The target is a carrier domain-containing protein from Streptomyces.

Target sequence: MSDASPTEKDSLTLVADIWCEVLELPEVGEDDNFFDLGGQSLLLQSVQAAIARRTGRHVELIDLFDHPTVRALARHLDSGSTPRPAARRRSTAGRLGGRRAALGGGTGE

Starting binder sequence: HHKKKKKKKAKKFYYYKDKEYIIKYMIKNLEILAKIIRELLKRFEELKKNGKGKKDRRRLRRLKRMIRKAPRQLGKKFREYMKILEELQQ

In silico complex, binder last:
Amino acid sequence: MSDASPTEKDSLTLVADIWCEVLELPEVGEDDNFFDLGGQSLLLQSVQAAIARRTGRHVELIDLFDHPTVRALARHLDSGSTPRPAARRRSTAGRLGGRRAALGGGTGE
Amino acid sequence: HHKKKKKKKAKKFYYYKDKEYIIKYMIKNLEILAKIIRELLKRFEELKKNGKGKKDRRRLRRLKRMIRKAPRQLGKKFREYMKILEELQQ
């Protein structure tokens, strides 16, 4: 189970596989446009669901619309777009440490 | 010399379906585009009210571009559907 960092290749393969599944095509090119391949806007919901099933990520329909090629969507996925859980902001961890430092400084006030 | 390989496209949604099904599918597809436009307008208003600074200005310009693009796509899709319906009348 080695994870070299081929994240861009993984996202390209992921998106291409999802598009092949949704469009029922044997292959798609990285610069092919979803709608030029015969995709319909309702199928964007199927793409959204497939991304969620395979990765746990929720990609908005607006972002799927704005990234209509395999390459564009894969790059969007790799950018880690964003909504960020605020709970992951570890800069407040320094805040907890500051509170401990304040408690420790209570004797040295 | 082999013929050039033709690019395959998704199966047409109106193949072997009755007209009522086809029209419902078309309406659902237009509704998705309308949903995208509604969400774009919502985000535009929120960012306009709350956004300041250079990064938010870039996001606002992107939203403006998409708000112009999405209605054009809706119109293009509507014209495509009308052409399909006319061909199915024959």

All structures and outcomes here come from computational prediction, and no affinity has been measured.

## Candidate 1: N29→Y + R62→N

In the starting design, the first template, binder N29 on helix 1 hydrogen-bonds to target S41 and the backbone of S41 and L42. R62, on binder helix 2, forms salt bridges with target D63 and D66. The candidate underperforms badly in silico, with no reliable placement on the target. Tyrosine is probably too large for asparagine's bonding geometry, and N62 has no charge to offer the aspartates, so either swap could be responsible.

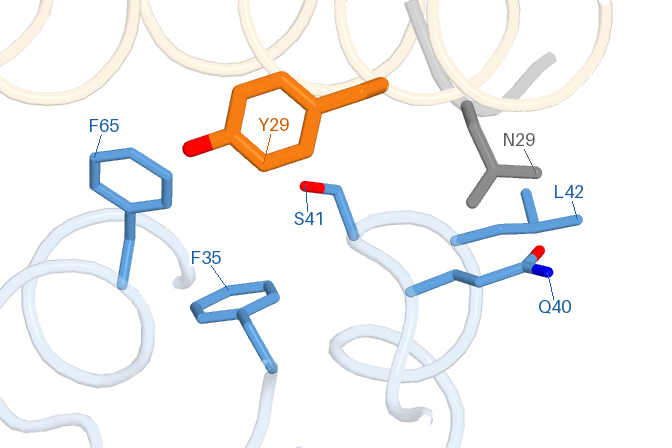
N29→Y near target F35, Q40, S41, L42 and F65, with the old side chain gray, the new one orange and target residues blue. Dashes in these pictures mark polar contacts in a single prediction; some don't hold up in repeat predictions, and the text doesn't count them.

## Candidate 2: K11→Y + I32→M

Binder loop residue K11 only grazes target L23, while I32 on helix 1 rests against target S41, L42 and Q45. In silico, the pair falls far below the template, and its docking is uncertain. Position 32 is the likelier culprit, since a long, flexible methionine may fit poorly where a compact branched residue sat.

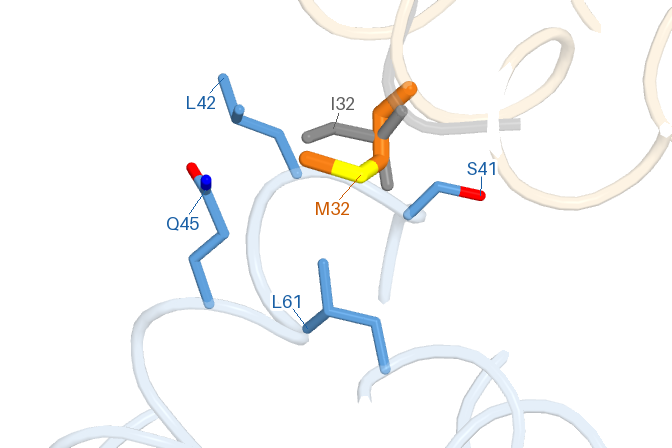
I32→M beside target S41, L42, Q45 and L61.

## Candidate 3: K5→E + R62→L

K5, in the binder's loop, has no lasting contact with the target, whereas R62 pairs with target D63 and D66. This candidate underperforms by a wide margin and yields no trustworthy complex. Both neutral replacements of R62 have now accompanied that result, suggesting that this acidic patch needs a positive partner, though neither was tried alone.

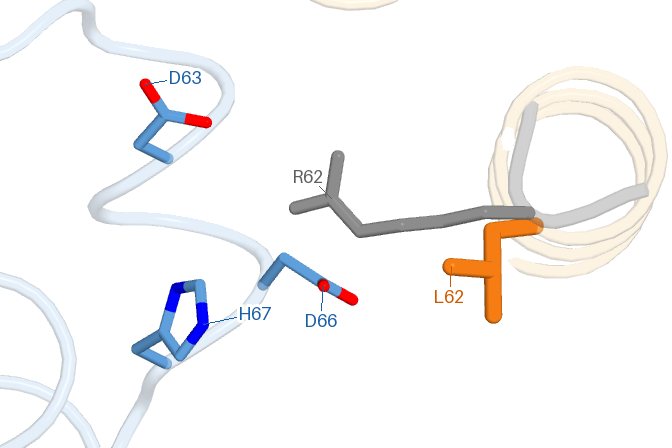
R62→L near target D63, D66 and H67.

## Candidate 4: N29→D + K77→E

Binder N29 bonds to target S41 and the S41–L42 backbone, and K77 on helix 2 hydrogen-bonds to target Q40. The candidate outperforms the starting design in silico and becomes the template.

D29 keeps the backbone bonds and the contact with L42. E77 lies against Q40 and bonds to both the side chain and backbone of S41. Target S41 and L42 begin a helix, where exposed backbone NH groups generally welcome negative charge, so either acid could be helping. Binder K76 also gains a salt bridge to target D36. These changes apparently outweigh lost contacts from binder F13, Y25 and L33, and the approach of binder E39 to the like-charged target E60.

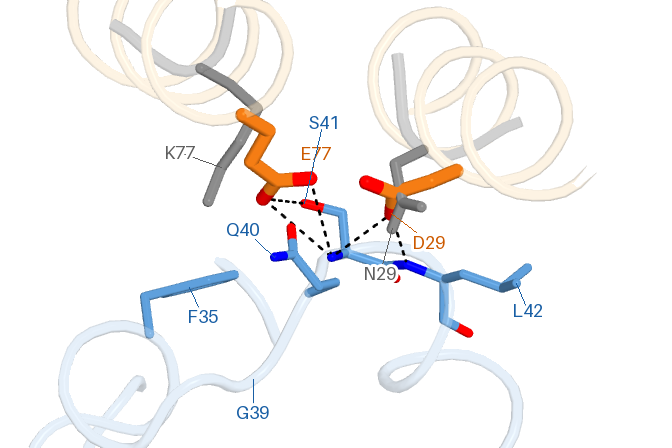
N29→D + K77→E around target F35, G39, Q40, S41 and L42.

## Candidate 5: L33→E + A70→L

Binder L33 on helix 1 touches target S41, and A70 on helix 2 touches target F65. The result is roughly a tie, and the template stays. E33 adds a hydrogen bond to S41, and L70 maintains the F65 contact. Binder helix 1 gains contacts with target L61 and I62, but binder I36 leaves F65 and the K76 salt bridge disappears. Gains and losses may cancel.

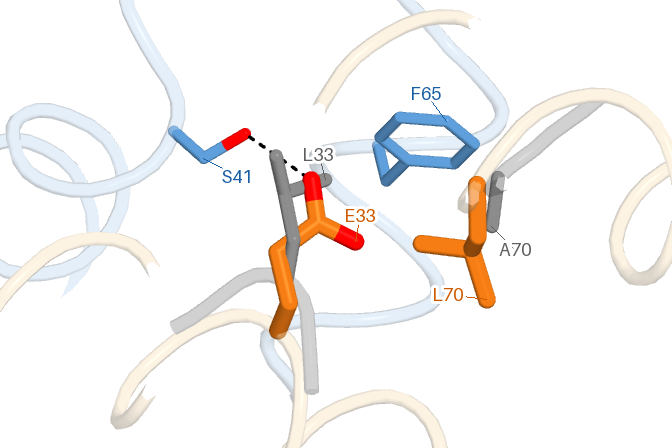
L33→E + A70→L with target S41 and F65.

## Candidate 6: L33→T + E39→L

Binder L33 lies against target S41, while E39, also on helix 1, touches target I62 close to E60. The combination underperforms in silico. T33 trades packing for a hydrogen bond to S41, and L39 keeps the I62 contact without the charge repulsion. That looks favorable locally, so the cost may lie elsewhere: binder I36 loses target L61, and K76 loses target D36.

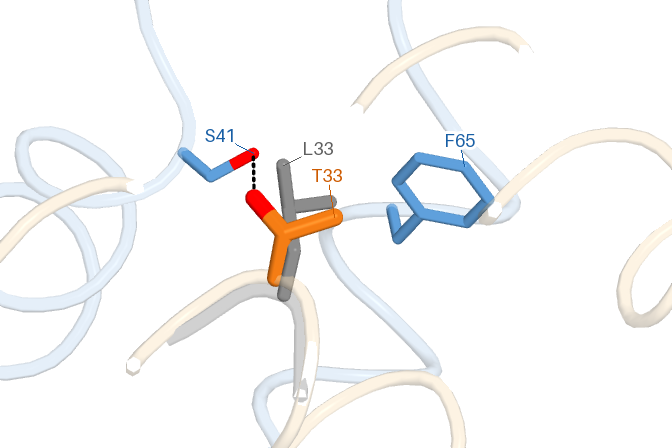
L33→T with target S41 and F65.

## Candidate 7: E39→Y + E77→I

Binder E39 sits by target I62 and E60, and E77 touches target Q40 and bonds to S41. The candidate does far worse than the template, with no dependable binding mode predicted. Isoleucine cannot make glutamate's side-chain hydrogen bonds, which is a plausible cause, although the bulky Y39 may contribute.

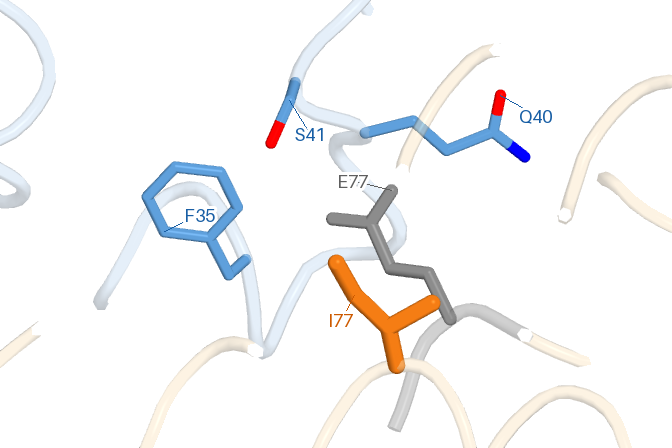
E77→I near target F35, Q40 and S41.

## Candidate 8: I32→V + M66→L

Binder I32 contacts target S41, L42, Q45 and L61, and M66 on helix 2 contacts target D66. Together the swaps outperform the template in silico, and both are carried forward. V32 gives up L61 but keeps the rest, while L66 reaches target F65 as well as D66. A smaller branched residue may seat helix 1 more comfortably, and leucine adds nonpolar contact with the aromatic ring. Their separate contributions are unknown.

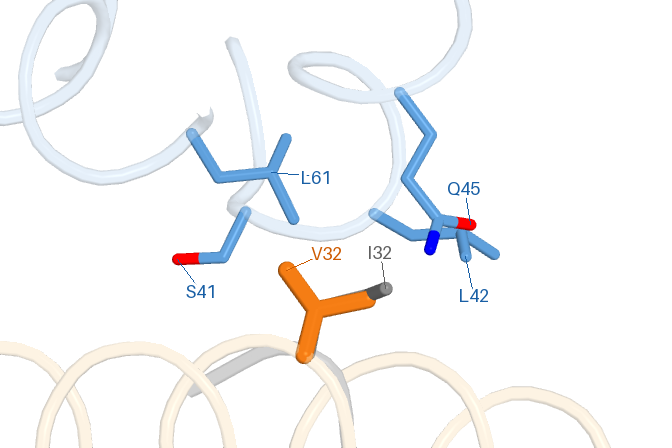
I32→V beside target S41, L42, Q45 and L61.

## Candidate 9: L33→Q + K69→R

Binder L33 meets target S41, and K69 on helix 2 lies along target F65. This pair underperforms the new template. Q33 adds a hydrogen bond to S41, and R69 adds one to the F65 backbone, plus a salt bridge to target D66. The contacts do not explain the decline, though polar groups must shed water to bond and may gain little overall.

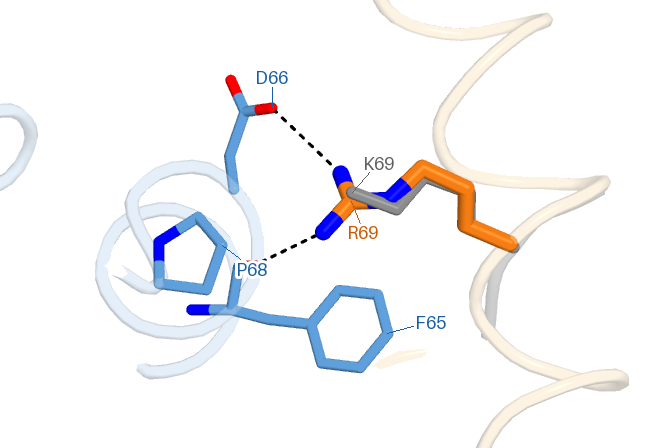
K69→R near target F65, D66 and P68, with the old binder superimposed on the new pose.

## Candidate 10: K8→N + K9→V

In the binder's loop, K8 brushes target L25 and L37, and K9 rests on L37. Performance in silico is essentially unchanged, so the template is kept. N8 makes no persistent contact, and V9 moves to target G38 and Q40. Binder A10 loses its packing and its backbone hydrogen bond to L37 at no evident cost, suggesting that this loop arrangement is dispensable.

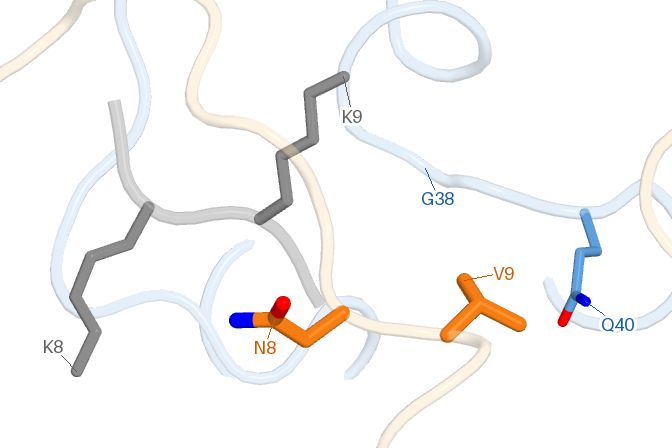
K8→N + K9→V near target G38 and Q40, with the old binder overlaid on the new pose.

## Candidate 11: K5→A + L30→T

Neither K5 in the binder's loop nor L30 on helix 1 touches the target consistently. The candidate underperforms in silico. The new residues also stay off the target, so contacts offer no explanation. Threonine is a poorer helix former than leucine and might weaken the binder's own fold.

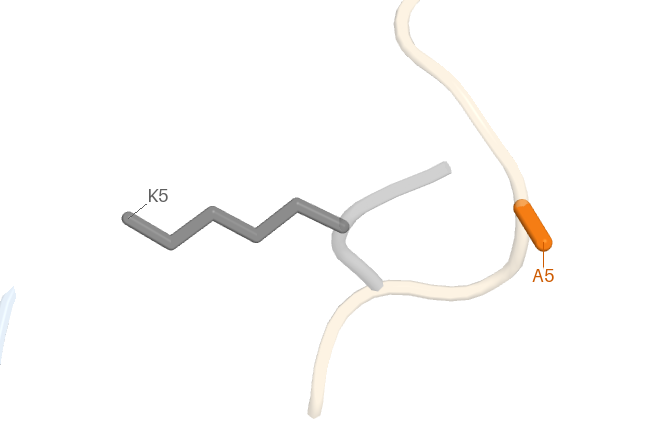
K5→A, with the old binder overlaid on the new pose and no target residue near enough to draw.

## Candidate 12: V32→S + A70→F

Binder V32 nestles against target S41, L42 and Q45, and A70 against target F65. The swaps bring a steep drop in silico. S32 still touches L42 and hydrogen-bonds to Q45 and the S41 backbone. F70 contacts F65, but binder I36 no longer does. Serine's bonds may be a poor substitute for valine's nonpolar bulk, or the new ring may crowd the region around F65.

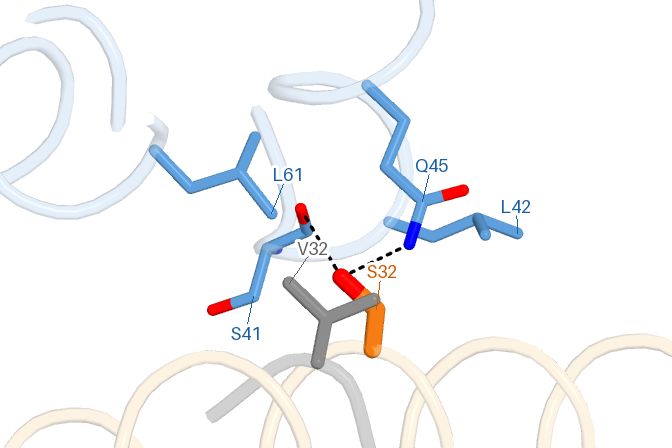
V32→S beside target S41, L42, Q45 and L61.

## Candidate 13: K7→Q + D29→W

Binder loop residue K7 forms a salt bridge with target D32, and D29 bonds to the backbone of target S41 and L42. The template outperforms this candidate. Q7 touches target L37 instead, and W29 contacts L42 without the backbone bonds. Binder R43 also switches from target E60 to D63. Tryptophan probably cannot compensate for the lost hydrogen bonds, though losing the K7 salt bridge may matter too.

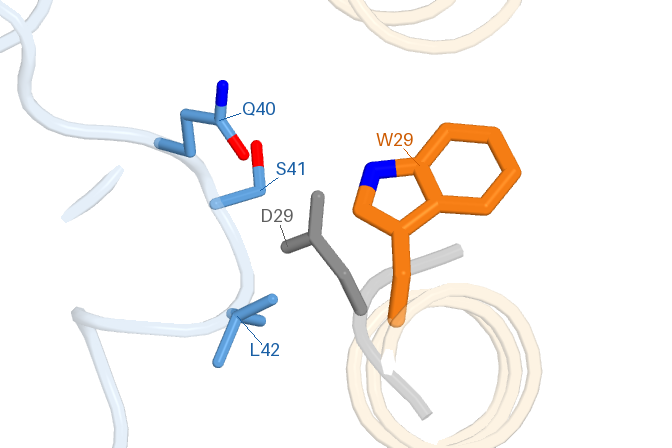
D29→W at target Q40, S41 and L42.

## Candidate 14: D29→E + A70→K

Binder D29 engages the target's S41–L42 backbone, and A70 sits against target F65. In silico, the candidate underperforms severely. E29 preserves the backbone bonds and K70 touches F65, but binder L66 loses its contact with that ring. Charge and bonding at 29 are therefore not enough. Glutamate's extra length may shift the binder, or lysine may be unwelcome beside F65.

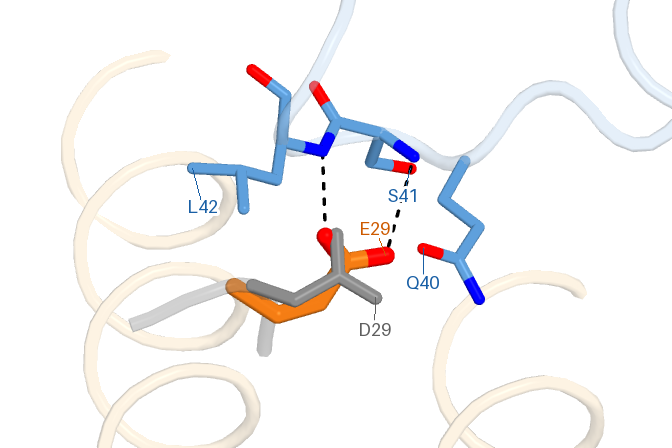
D29→E at target Q40, S41 and L42.

## Candidate 15: K35→F + L66→R

Binder K35 on helix 1 skims target L61, while L66 contacts target F65 and D66. This candidate also gets compared with the template from candidate 8, and it underperforms. F35 lies against L61. R66 forms a salt bridge to target D66 but leaves F65, and binder R62 loses its own bridge to that aspartate. The new arginine seems merely to take over an existing charge pair while sacrificing nonpolar contact.

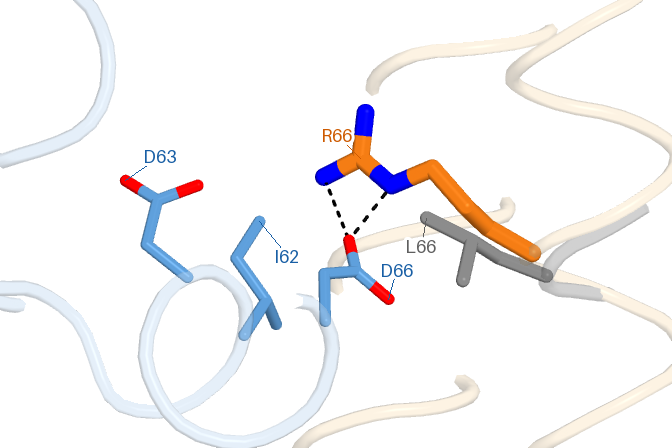
L66→R near target I62, D63 and D66, with the old binder superimposed on the new pose.

## Candidate 16: E39→D + E77→V

Binder E39 touches target I62, and E77 meets target Q40 and hydrogen-bonds to S41. The candidate lands far behind the template in silico. D39 keeps I62 but sits near the like-charged target E60, V77 falls out of contact, and binder K28 loses target L42. As with isoleucine, losing the S41 bonds from position 77 is a likely cause, but position 39 changed both times.

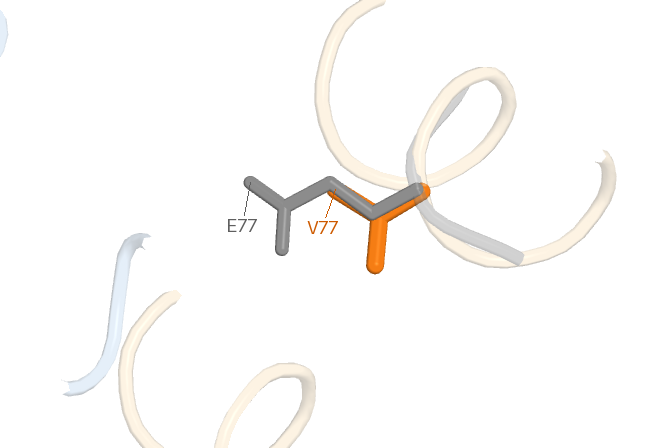
E77→V, with the old binder overlaid on the new pose and no target residue within drawing range.

## Candidate 17: D29→M + I36→L

Binder D29 bonds to the target's S41–L42 backbone, and I36 on helix 1 contacts target L61 and F65. The pair underperforms heavily in silico. M29 touches S41 and L42 without hydrogen-bonding. L36 keeps its partners and adds target I62, while binder L33, R43 and K69 lose packing contacts. The missing backbone bonds are a likely cost, though leucine's different shape may also shift the interface.

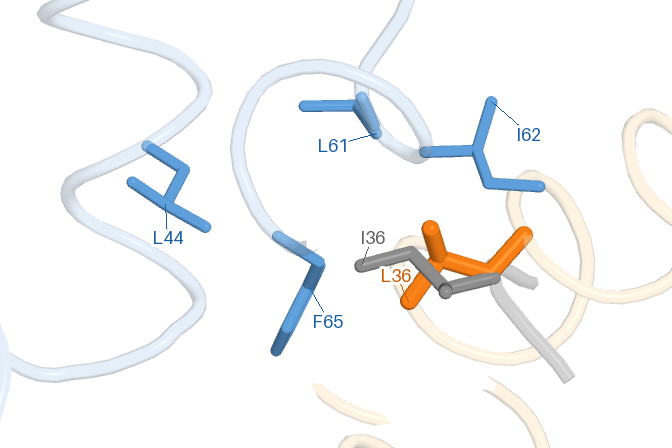
I36→L among target L44, L61, I62 and F65.

## The resulting design

Candidate 8 is the best overall. It carries N29→D + I32→V + M66→L + K77→E, outperforms the starting design in silico and has a confidently predicted interface.

Final binder sequence: HHKKKKKKKAKKFYYYKDKEYIIKYMIKDLEVLAKIIRELLKRFEELKKNGKGKKDRRRLRRLKRLIRKAPRQLGKEFREYMKILEELQQ

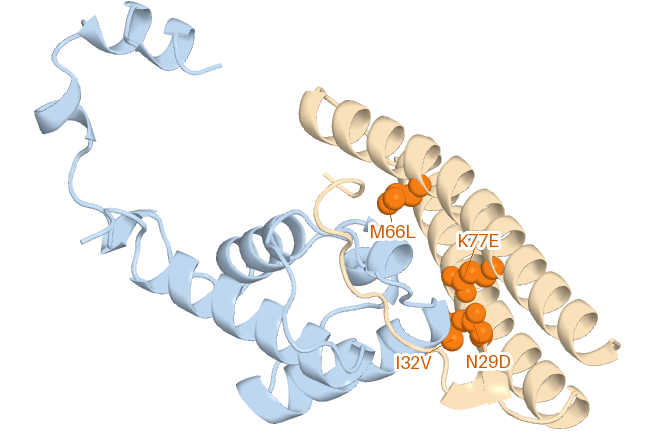
The final complex, with the target pale blue, the binder pale orange and side chains changed from the start shown as orange spheres.

## What this target wants

Because every candidate combines swaps, preferences at single positions are inferences.

Around target Q40, S41 and L42, the predictions favor hydrogen-bond acceptors with the right reach: aspartate at binder position 29 and glutamate at 77. Every candidate with a larger residue at 29 underperforms, even with glutamate, as do both with a nonpolar residue at 77. Position 32 favors a compact branched side chain, with valine faring best and methionine and serine appearing in large declines.

Target L61, I62 and F65 form a nonpolar patch covered by binder I36, L40, L66 and A70, along with the stem of K69. The predictions favor modest hydrophobic side chains here. Leucine appears tolerated at 70, but phenylalanine or lysine there, and arginine at 66, are best avoided.

At the acidic rim, the predictions favor keeping binder R62 opposite target D63 and D66. Binder R43, R65 and K76 also pair with target acids, but were never varied.

Extra polar contacts alone are a poor guide, since new hydrogen bonds from 32, 33 and 69 bring no predicted gain. The loop at binder positions 8 and 9 appears tolerant, while residues off the interface can still affect the prediction.